# Mutating a Minibinder Against a Response Regulator Receiver Protein

The target is a response regulator receiver protein from Solidesulfovibrio.

Target sequence: MTSERIRVLIIDDEALLGLAAQDYLEDEGRFEAFVAEDAESGLDLLRRQAIDVCLVDLRLPGSSGIEFMLQAQDLYPALRFLVHTGSPEEQFPKAIMQDIPGFRGVLYKPVADMEVIVRALDNALR

Starting minibinder: MRREIRAAIREILSRDIEGLSEPGKKLWRFFVYLSQRIDNISSERLKRYVDLAIEEAERDKNEAFLPILLKMLALVEELRREEQ

The predicted pose of the binder on its target:
């Protein structure tokens, strides 16, 4: 019997942390995780791969994670998003949440326990 | 061996983050995470992480981190032999 895994796209230029998150999620067993290092790579991957939820860094090379989420939501209305950011002074503007109906929450780096990410993903997909 | 690897991580974390390049700050923050999970990560994955950290430090010409990372790689290779 085949069960479908939840497909997670991690968009983050911190390659080591992205790899560690991917490893953790796949070890948990319910997730298939993909990593993109910038917004363009993330959008390319969305065109080639069905994704259920994105874990998005707000600070990306050459663009913002907010711009990524706006573009991706336009193209994929069912896509869900979690923000994963290292900047405590960087606020996610509440007005933009109306334009990203798939937005489901914010996690701040570093996450000491990857289980926090797993719980947030589960909540985002309810 | 994990005790010695943890000591090498502490050596990295002892550096003043304000004096690091942006790639150096990202490595420093990764090692904060790794220090908290060192007992829960396989030696195979530790090697992969340390190899990538060395590549980043070489690209950044990070003379402070490179000797510590090379010591860490040797410790991780010894750990891999013990766990194989």
């Amino acid at each position: 019997m085949t069960s479908e895994r939840i497909r997670v796209l991690i968009i983050d230029d911190e390659a080591l942390l992205g790899l560690a998150a991917q490893d953790y999620l796949e070890d948990e067993g319910r997730f298939e995780a993909f990593v993109a290092e910038d917004a363009e790579s993330g959008l390319d991957l969305l065109r080639r791969q069905a994704i259920d939820v994105c874990l998005v860094d707000l600070r990306l090379p050459g663009s913002s994670g907010i711009e990524f989420m706006l573009q991706a939501q336009d193209l994929y209305p069912a896509l869900r998003f979690l923000v994963h950011t290292g900047s405590p002074e960087e606020q996610f503007p509440k007005a933009i949440m109306q334009d990203i109906p798939g937005f489901r929450g914010v996690l701040y780096k570093p996450v000491a326990d990857m289980e926090v990410i797993v719980r947030a993903l589960d909540n985002a997909l309810r | 061996m994990r005790r010695e690897i943890r000591a090498a991580i502490r050596e990295i974390l002892s550096r003043d983050i304000e004096g690091l390049s942006e790639p150096g700050k990202k490595l420093w923050r990764f090692f904060v995470y790794l220090s908290q999970r060192i007992d829960n990560i396989s030696s195979e994955r530790l090697k992969r992480y340390v190899d990538l950290a060395i590549e980043e430090a070489e690209r950044d010409k990070n003379e402070a981190f490179l000797p510590i990372l090379l010591k860490m790689l040797a410790l991780v290779e010894e750990l891999r032999r013990e766990e194989q």

All structures and binding effects described here come from computation rather than measurement.

## 1. L27N + F30R + R37Y

This mutant is predicted to be strongly deleterious. In the starting design, binder F30 rests against target L16, L27 grazes the same leucine, and R37 lies against target Y24. The mutant cannot be placed reliably on the target. Polar side chains probably make poor partners for L16, although the three effects cannot be separated. The starting design remains the current lead.

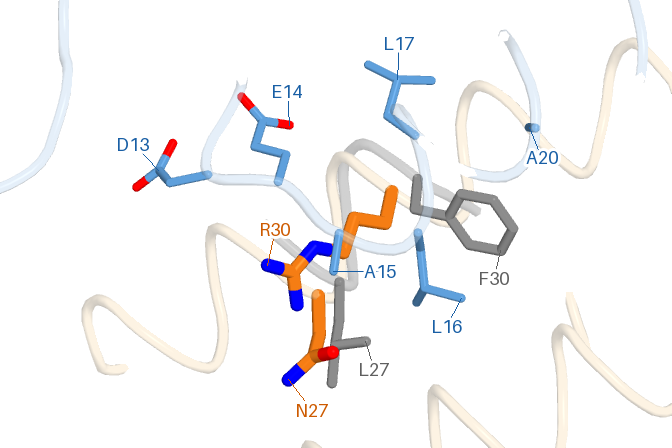
F30R and L27N are overlaid on the earlier pose near target L16, L17 and A20, with old side chains gray, new ones orange and target residues blue. Only one of the repeated predictions is pictured each time, with dashes for its possible hydrogen bonds; the text goes by what most predictions agree on, which may be fewer bonds.

## 2. K26Q + Y33W + A53R

Predicted binding is much weaker, and the model settles on no dependable arrangement. Neutral glutamine cannot reproduce the salt bridge from binder K26 to target D13. Tryptophan may crowd the site that Y33 occupies among target L17, A20 and M114, and A53R brings a long, charged side chain near target L16. Any of these could contribute.

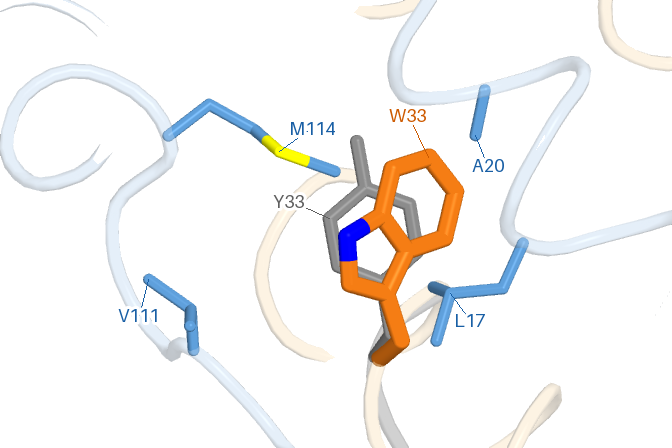
Y33W is overlaid on the earlier pose beside target L17, A20, V111 and M114.

## 3. E56I

The mutation is predicted to be neutral. Binder E56, on helix 3, has no persistent partner on the target, whereas isoleucine reaches target L16. Elsewhere, binder F30 gains target L17, L52 gains A15, and R48 pairs with D23. The added contacts bring no clear advantage, and the mutation is not kept.

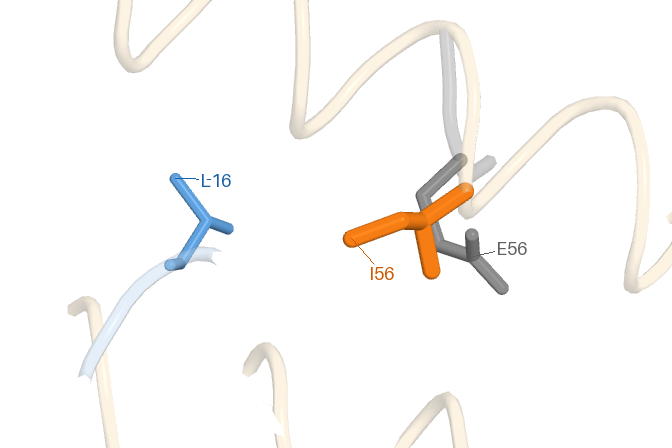
E56I is shown with target L16.

## 4. R45Y

Tyrosine here weakens predicted binding. Binder R45, on helix 3, forms salt bridges with target D23 and D27. The aromatic ring still lies against D23 but cannot pair with either carboxylate, which suggests that touching this acidic patch is no substitute for complementing its charge.

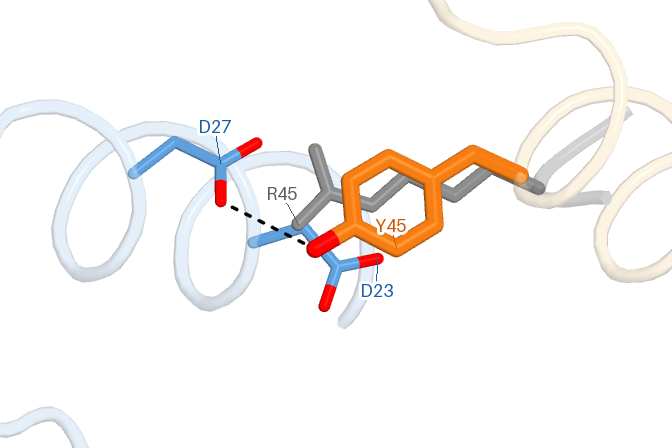
R45Y is shown with target D23 and D27.

## 5. Y33M

Predicted binding is essentially unchanged. Binder Y33, on helix 2, spans target L17, A20 and M114, while methionine retains only M114. A flexible hydrophobic side chain appears adequate in this background despite its smaller footprint. The current lead keeps its tyrosine.

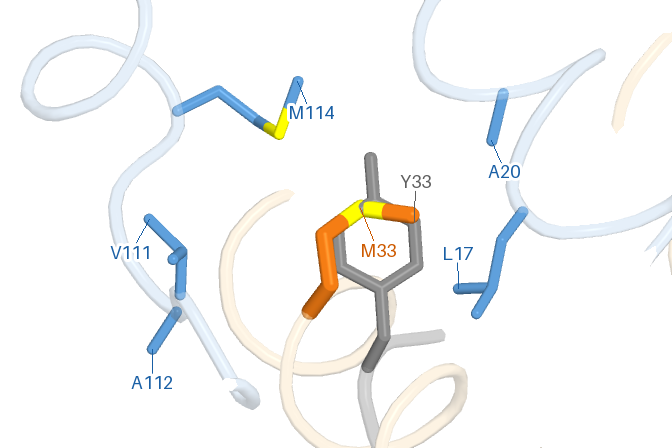
Y33M is shown with target L17, A20, V111, A112 and M114.

## 6. R45S

This substitution is predicted to be deleterious. Serine only brushes target D23, and the arginine's salt bridges to D23 and D27 disappear. Since a large and a small uncharged replacement both fall short, the likely requirement at binder position 45 is a positive charge with enough reach.

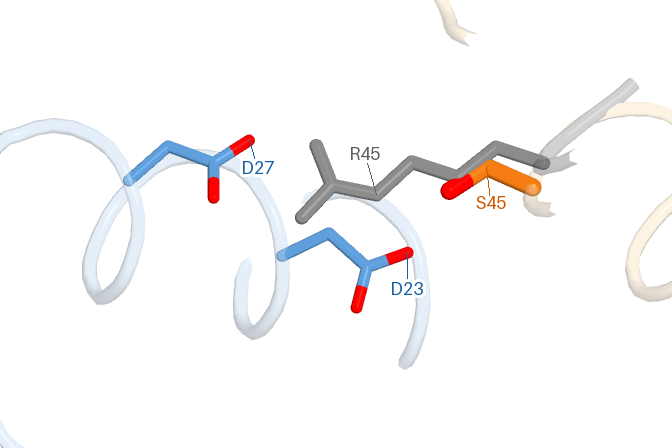
R45S is shown with target D23 and D27.

## 7. V32F

V32F is predicted to be beneficial. Valine at this position of binder helix 2 makes no lasting contact, but phenylalanine extends to P110 and A112 in a target loop. Neighboring binder Y33 gives up target A20, meets P110, and forms hydrogen bonds with H84 and the backbone of V111. The gain plausibly combines new hydrophobic burial with a better-seated tyrosine. This mutant becomes the current lead.

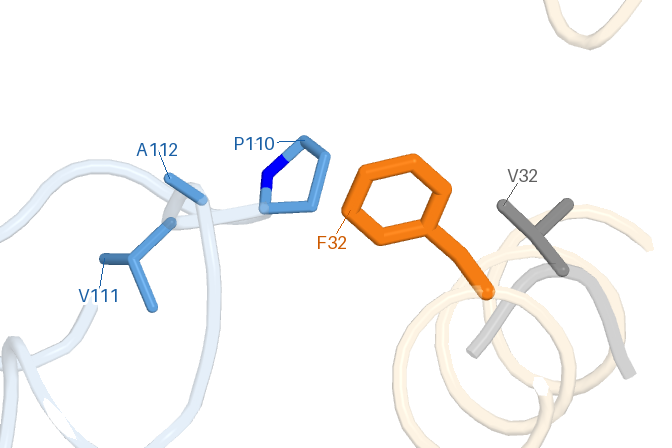
V32F is shown with target P110, V111 and A112.

## 8. R29E + F32Y

Together these mutations give weaker predicted binding. Binder residue 29 lies against target K109 as either arginine or glutamate, and the charge reversal yields no salt bridge. Tyrosine at 32 keeps target P110 but loses A112, while binder R48 loses the salt bridge it makes to target D23 in the current lead. The added hydroxyl may suit the nonpolar loop surface poorly, but its effect is not isolated.

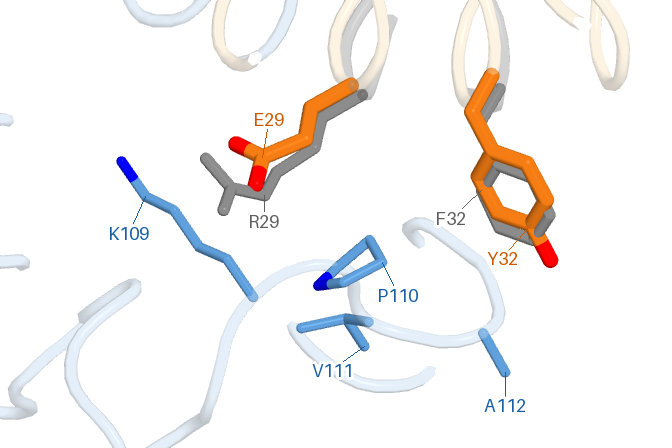
F32Y and R29E are shown with target K109, P110, V111 and A112.

## 9. K26G + R37K + Y49I

A large loss of binding is predicted, with no trustworthy docking geometry. Glycine removes the salt bridge from binder K26 to target D13 and may destabilize helix 2. Isoleucine cannot supply the hydrogen bond to target D23 made by binder Y49, whose ring also covers L19 and A20. R37K conserves the charge that now pairs with target D27, so it looks the mildest change, though it is not tested alone.

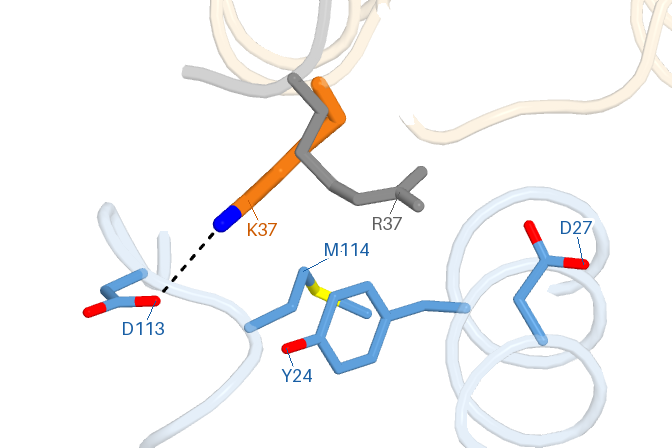
R37K is shown with target Y24, D27, D113 and M114.

## 10. L27N + F30A + R37E

The combination is predicted to be highly deleterious. Binder N27 loses the leucine's light touch on target L16, and A30 contacts target L16 and L17 instead of L16 and A20. Binder E37 puts a negative charge close to target D27, where arginine formed a salt bridge. The binder's R45 and R48 also lose their bridges to D27 and D23, respectively. Electrostatic mismatch is a likely contributor, and new contacts from binder Q36 to target M114 do not compensate.

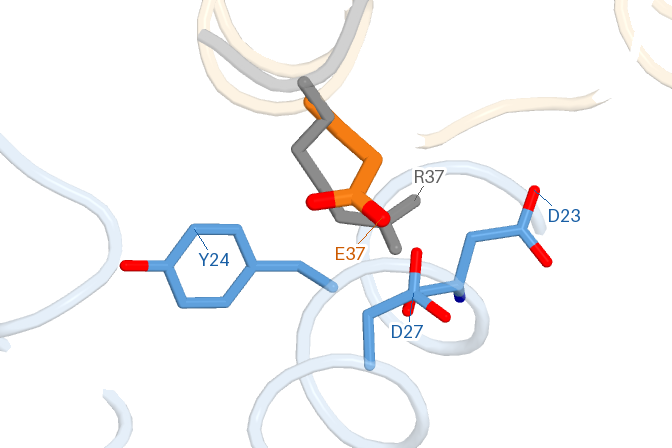
R37E is shown with target D23, Y24 and D27, with the old binder overlaid on the new pose.

## 11. L27F + F30W

Predicted binding falls sharply. Binder F27 engages target L16 more fully than leucine does, but W30 keeps only L16 and loses A20. The salt bridge from binder R48 to target D23 also goes. These modest contact changes do not explain the size of the effect, though two enlarged side chains may fit awkwardly around the same leucine.

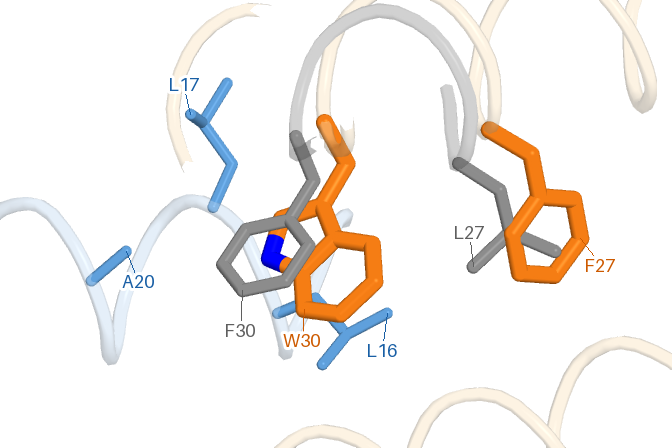
F30W and L27F are shown with target L16, L17 and A20.

## 12. L27M + F30I + Y33H

This mutant is predicted to bind more weakly. Binder M27 and I30 preserve their predecessors' contacts with target L16 and, for I30, A20. Binder H33 retains only target M114, losing L17, P110 and the hydrogen bonds to H84 and V111. The binder shifts, and its K26 trades target D13 for E14. Loss of the tyrosine network is a plausible cause, although the other mutations may share responsibility.

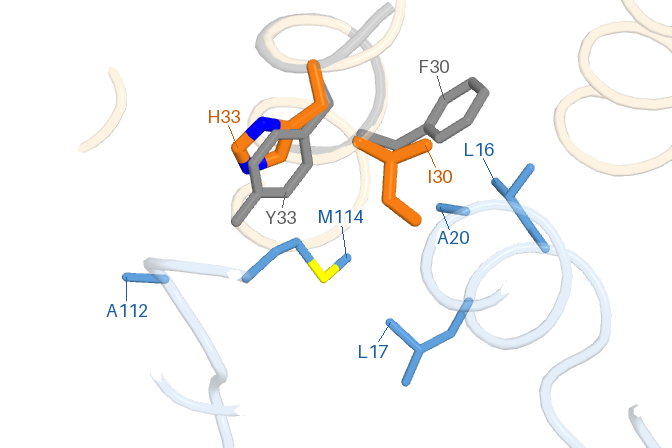
Y33H and F30I are shown with target L16, L17, A20, A112 and M114, with the old binder overlaid on the new pose.

## 13. R37F + L52M

Predicted binding is stronger. Binder F37 surrenders the salt bridge to target D27 but keeps Y24 and adds M114. On helix 3, M52 extends the leucine's contact with target L16 to A15 and L19. Binder Q36 gains a hydrogen bond to the target M114 backbone, while R48 loses its bridge to D23. Broader nonpolar coverage seems to outweigh the lost ion pairs. Neither mutation can be credited alone, and both enter the current lead.

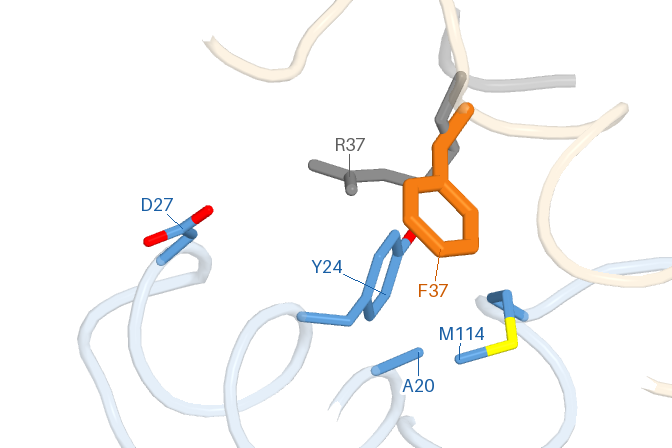
R37F is shown with target A20, Y24, D27 and M114.

## 14. F30Y + F32Y

The pair is predicted to be severely deleterious, leaving the bound orientation unresolved. In the current lead, binder F30 faces target L16 and A20, and F32 faces P110. Each mutation adds only a hydroxyl, but burying that group without a hydrogen-bond partner is costly, which may account for the result.

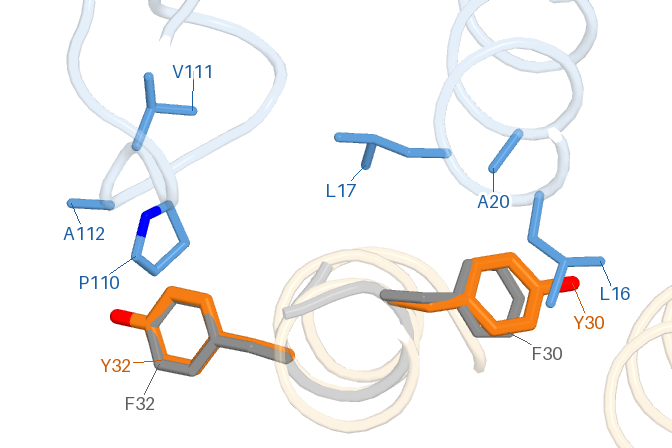
F30Y and F32Y are shown with target L16, L17, A20, P110, V111 and A112.

## 15. F37V

Valine makes predicted binding far weaker. It still touches target Y24 but no longer reaches M114. Binder R45 loses its salt bridge to target D27, which now accepts a hydrogen bond from binder N40, and binder R48 leaves target L19. Hydrophobicity alone appears insufficient at position 37, where the phenyl ring is large enough to span Y24 and M114.

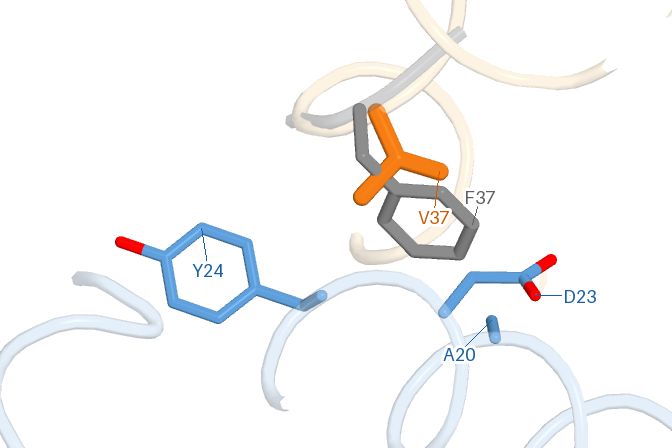
F37V is shown with target A20, D23 and Y24, with the old binder overlaid on the new pose.

## 16. I17F + K25Q + F30V

These mutations are predicted to be beneficial. Binder residues 17, in a loop, and 25, on helix 2, have no sustained target contact before or after. At position 30, valine meets target L16 and L17 where phenylalanine met L16 and A20. A compact side chain may fit better, but alanine and isoleucine appear in unfavorable combinations, and indirect effects from the other two sites remain possible. All three mutations pass into the current lead.

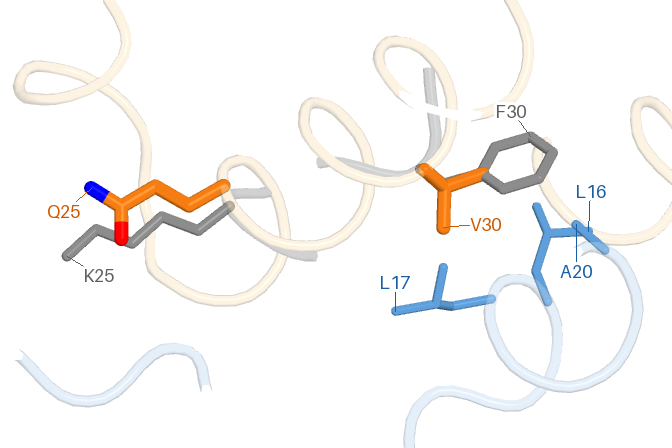
F30V and K25Q are shown, along with target L16, L17 and A20.

## 17. E58R

The charge reversal is predicted to be neutral. Neither side chain at this position of binder helix 3 engages the target consistently, so the charge probably has little influence on the interface. The current lead is unchanged.

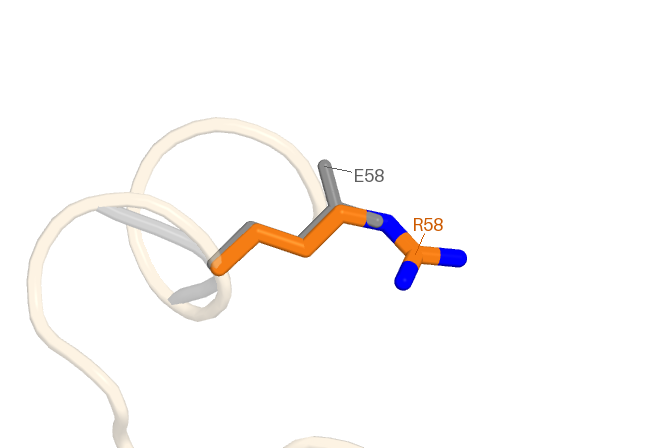
E58R is shown with no target residue close enough to be drawn.

## 18. Q36V

Much weaker binding is predicted, and no reliable complex emerges. In the current lead, binder Q36 lies along target D113 and M114 and hydrogen-bonds to the backbone at V111 and M114. Valine is shorter, lacks the side-chain amide and favors helices less. The result suggests that this glutamine is an important polar anchor.

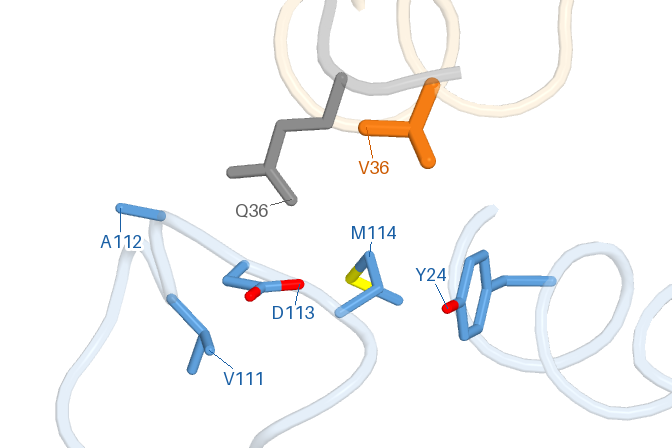
Q36V is shown with target Y24, V111, A112, D113 and M114.

## 19. L34F + E56I + A74E

This mutant is predicted to be deleterious. Binder F34 contacts target L16 and A20, where leucine only skims A20, and I56 makes firmer contact with L16 than glutamate does. Position 74, on binder helix 4, stays clear of the target. The contacts do not explain the loss. E56I alone is neutral in the starting design, so crowding by F34 or a disturbance of the binder's fold by E74 are possibilities. The mutations are not kept.

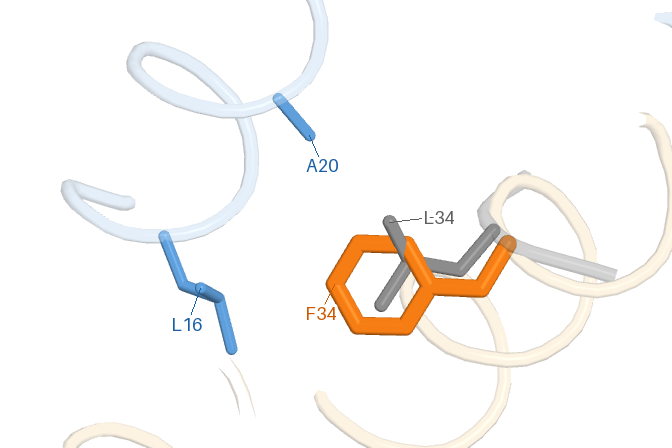
L34F is shown with target L16 and A20.

## What the target wants from a binder

The best design is mutant 16, which carries I17F + K25Q + F30V + V32F + R37F + L52M. Its interface is modelled with confidence, and its predicted binding is much stronger than that of the starting design.

Final sequence: MRREIRAAIREILSRDFEGLSEPGQKLWRVFFYLSQFIDNISSERLKRYVDMAIEEAERDKNEAFLPILLKMLALVEELRREEQ

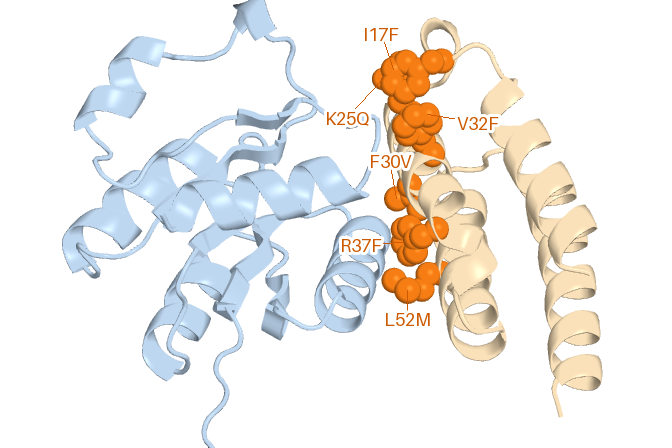
The final complex is shown with the target pale blue, the binder pale orange and the side chains that differ from the start as orange spheres.

The predictions favor well-fitted nonpolar cover over the target's helical surface from A15 to A20, supplied by binder V30, Y49 and M52. They also favor phenylalanine at binder position 32, against target P110, and at 37, spanning target Y24 and M114.

Polar groups secure the margins. Binder Q36 bonds to the target backbone at V111 and M114, and Y33 bonds to H84 and V111, although methionine is tolerated at 33 before F32 is introduced. Binder position 45 calls for a long, positive side chain facing target D23 and D27, with Y49 adding a hydrogen bond to D23. Binder K26 and E22 pair with target D13 and R59, respectively, though neither is tested alone.

The clearest changes to avoid, according to the predictions, are removing the charge at binder position 45, removing the amide at 36 and shrinking the ring at 37 to valine. Evidence from combined mutations also argues against an acid near target D27, hydroxyls on the binder's rings at 30 and 32, and extra aromatic bulk around target L16, where more contact does not reliably mean stronger predicted binding.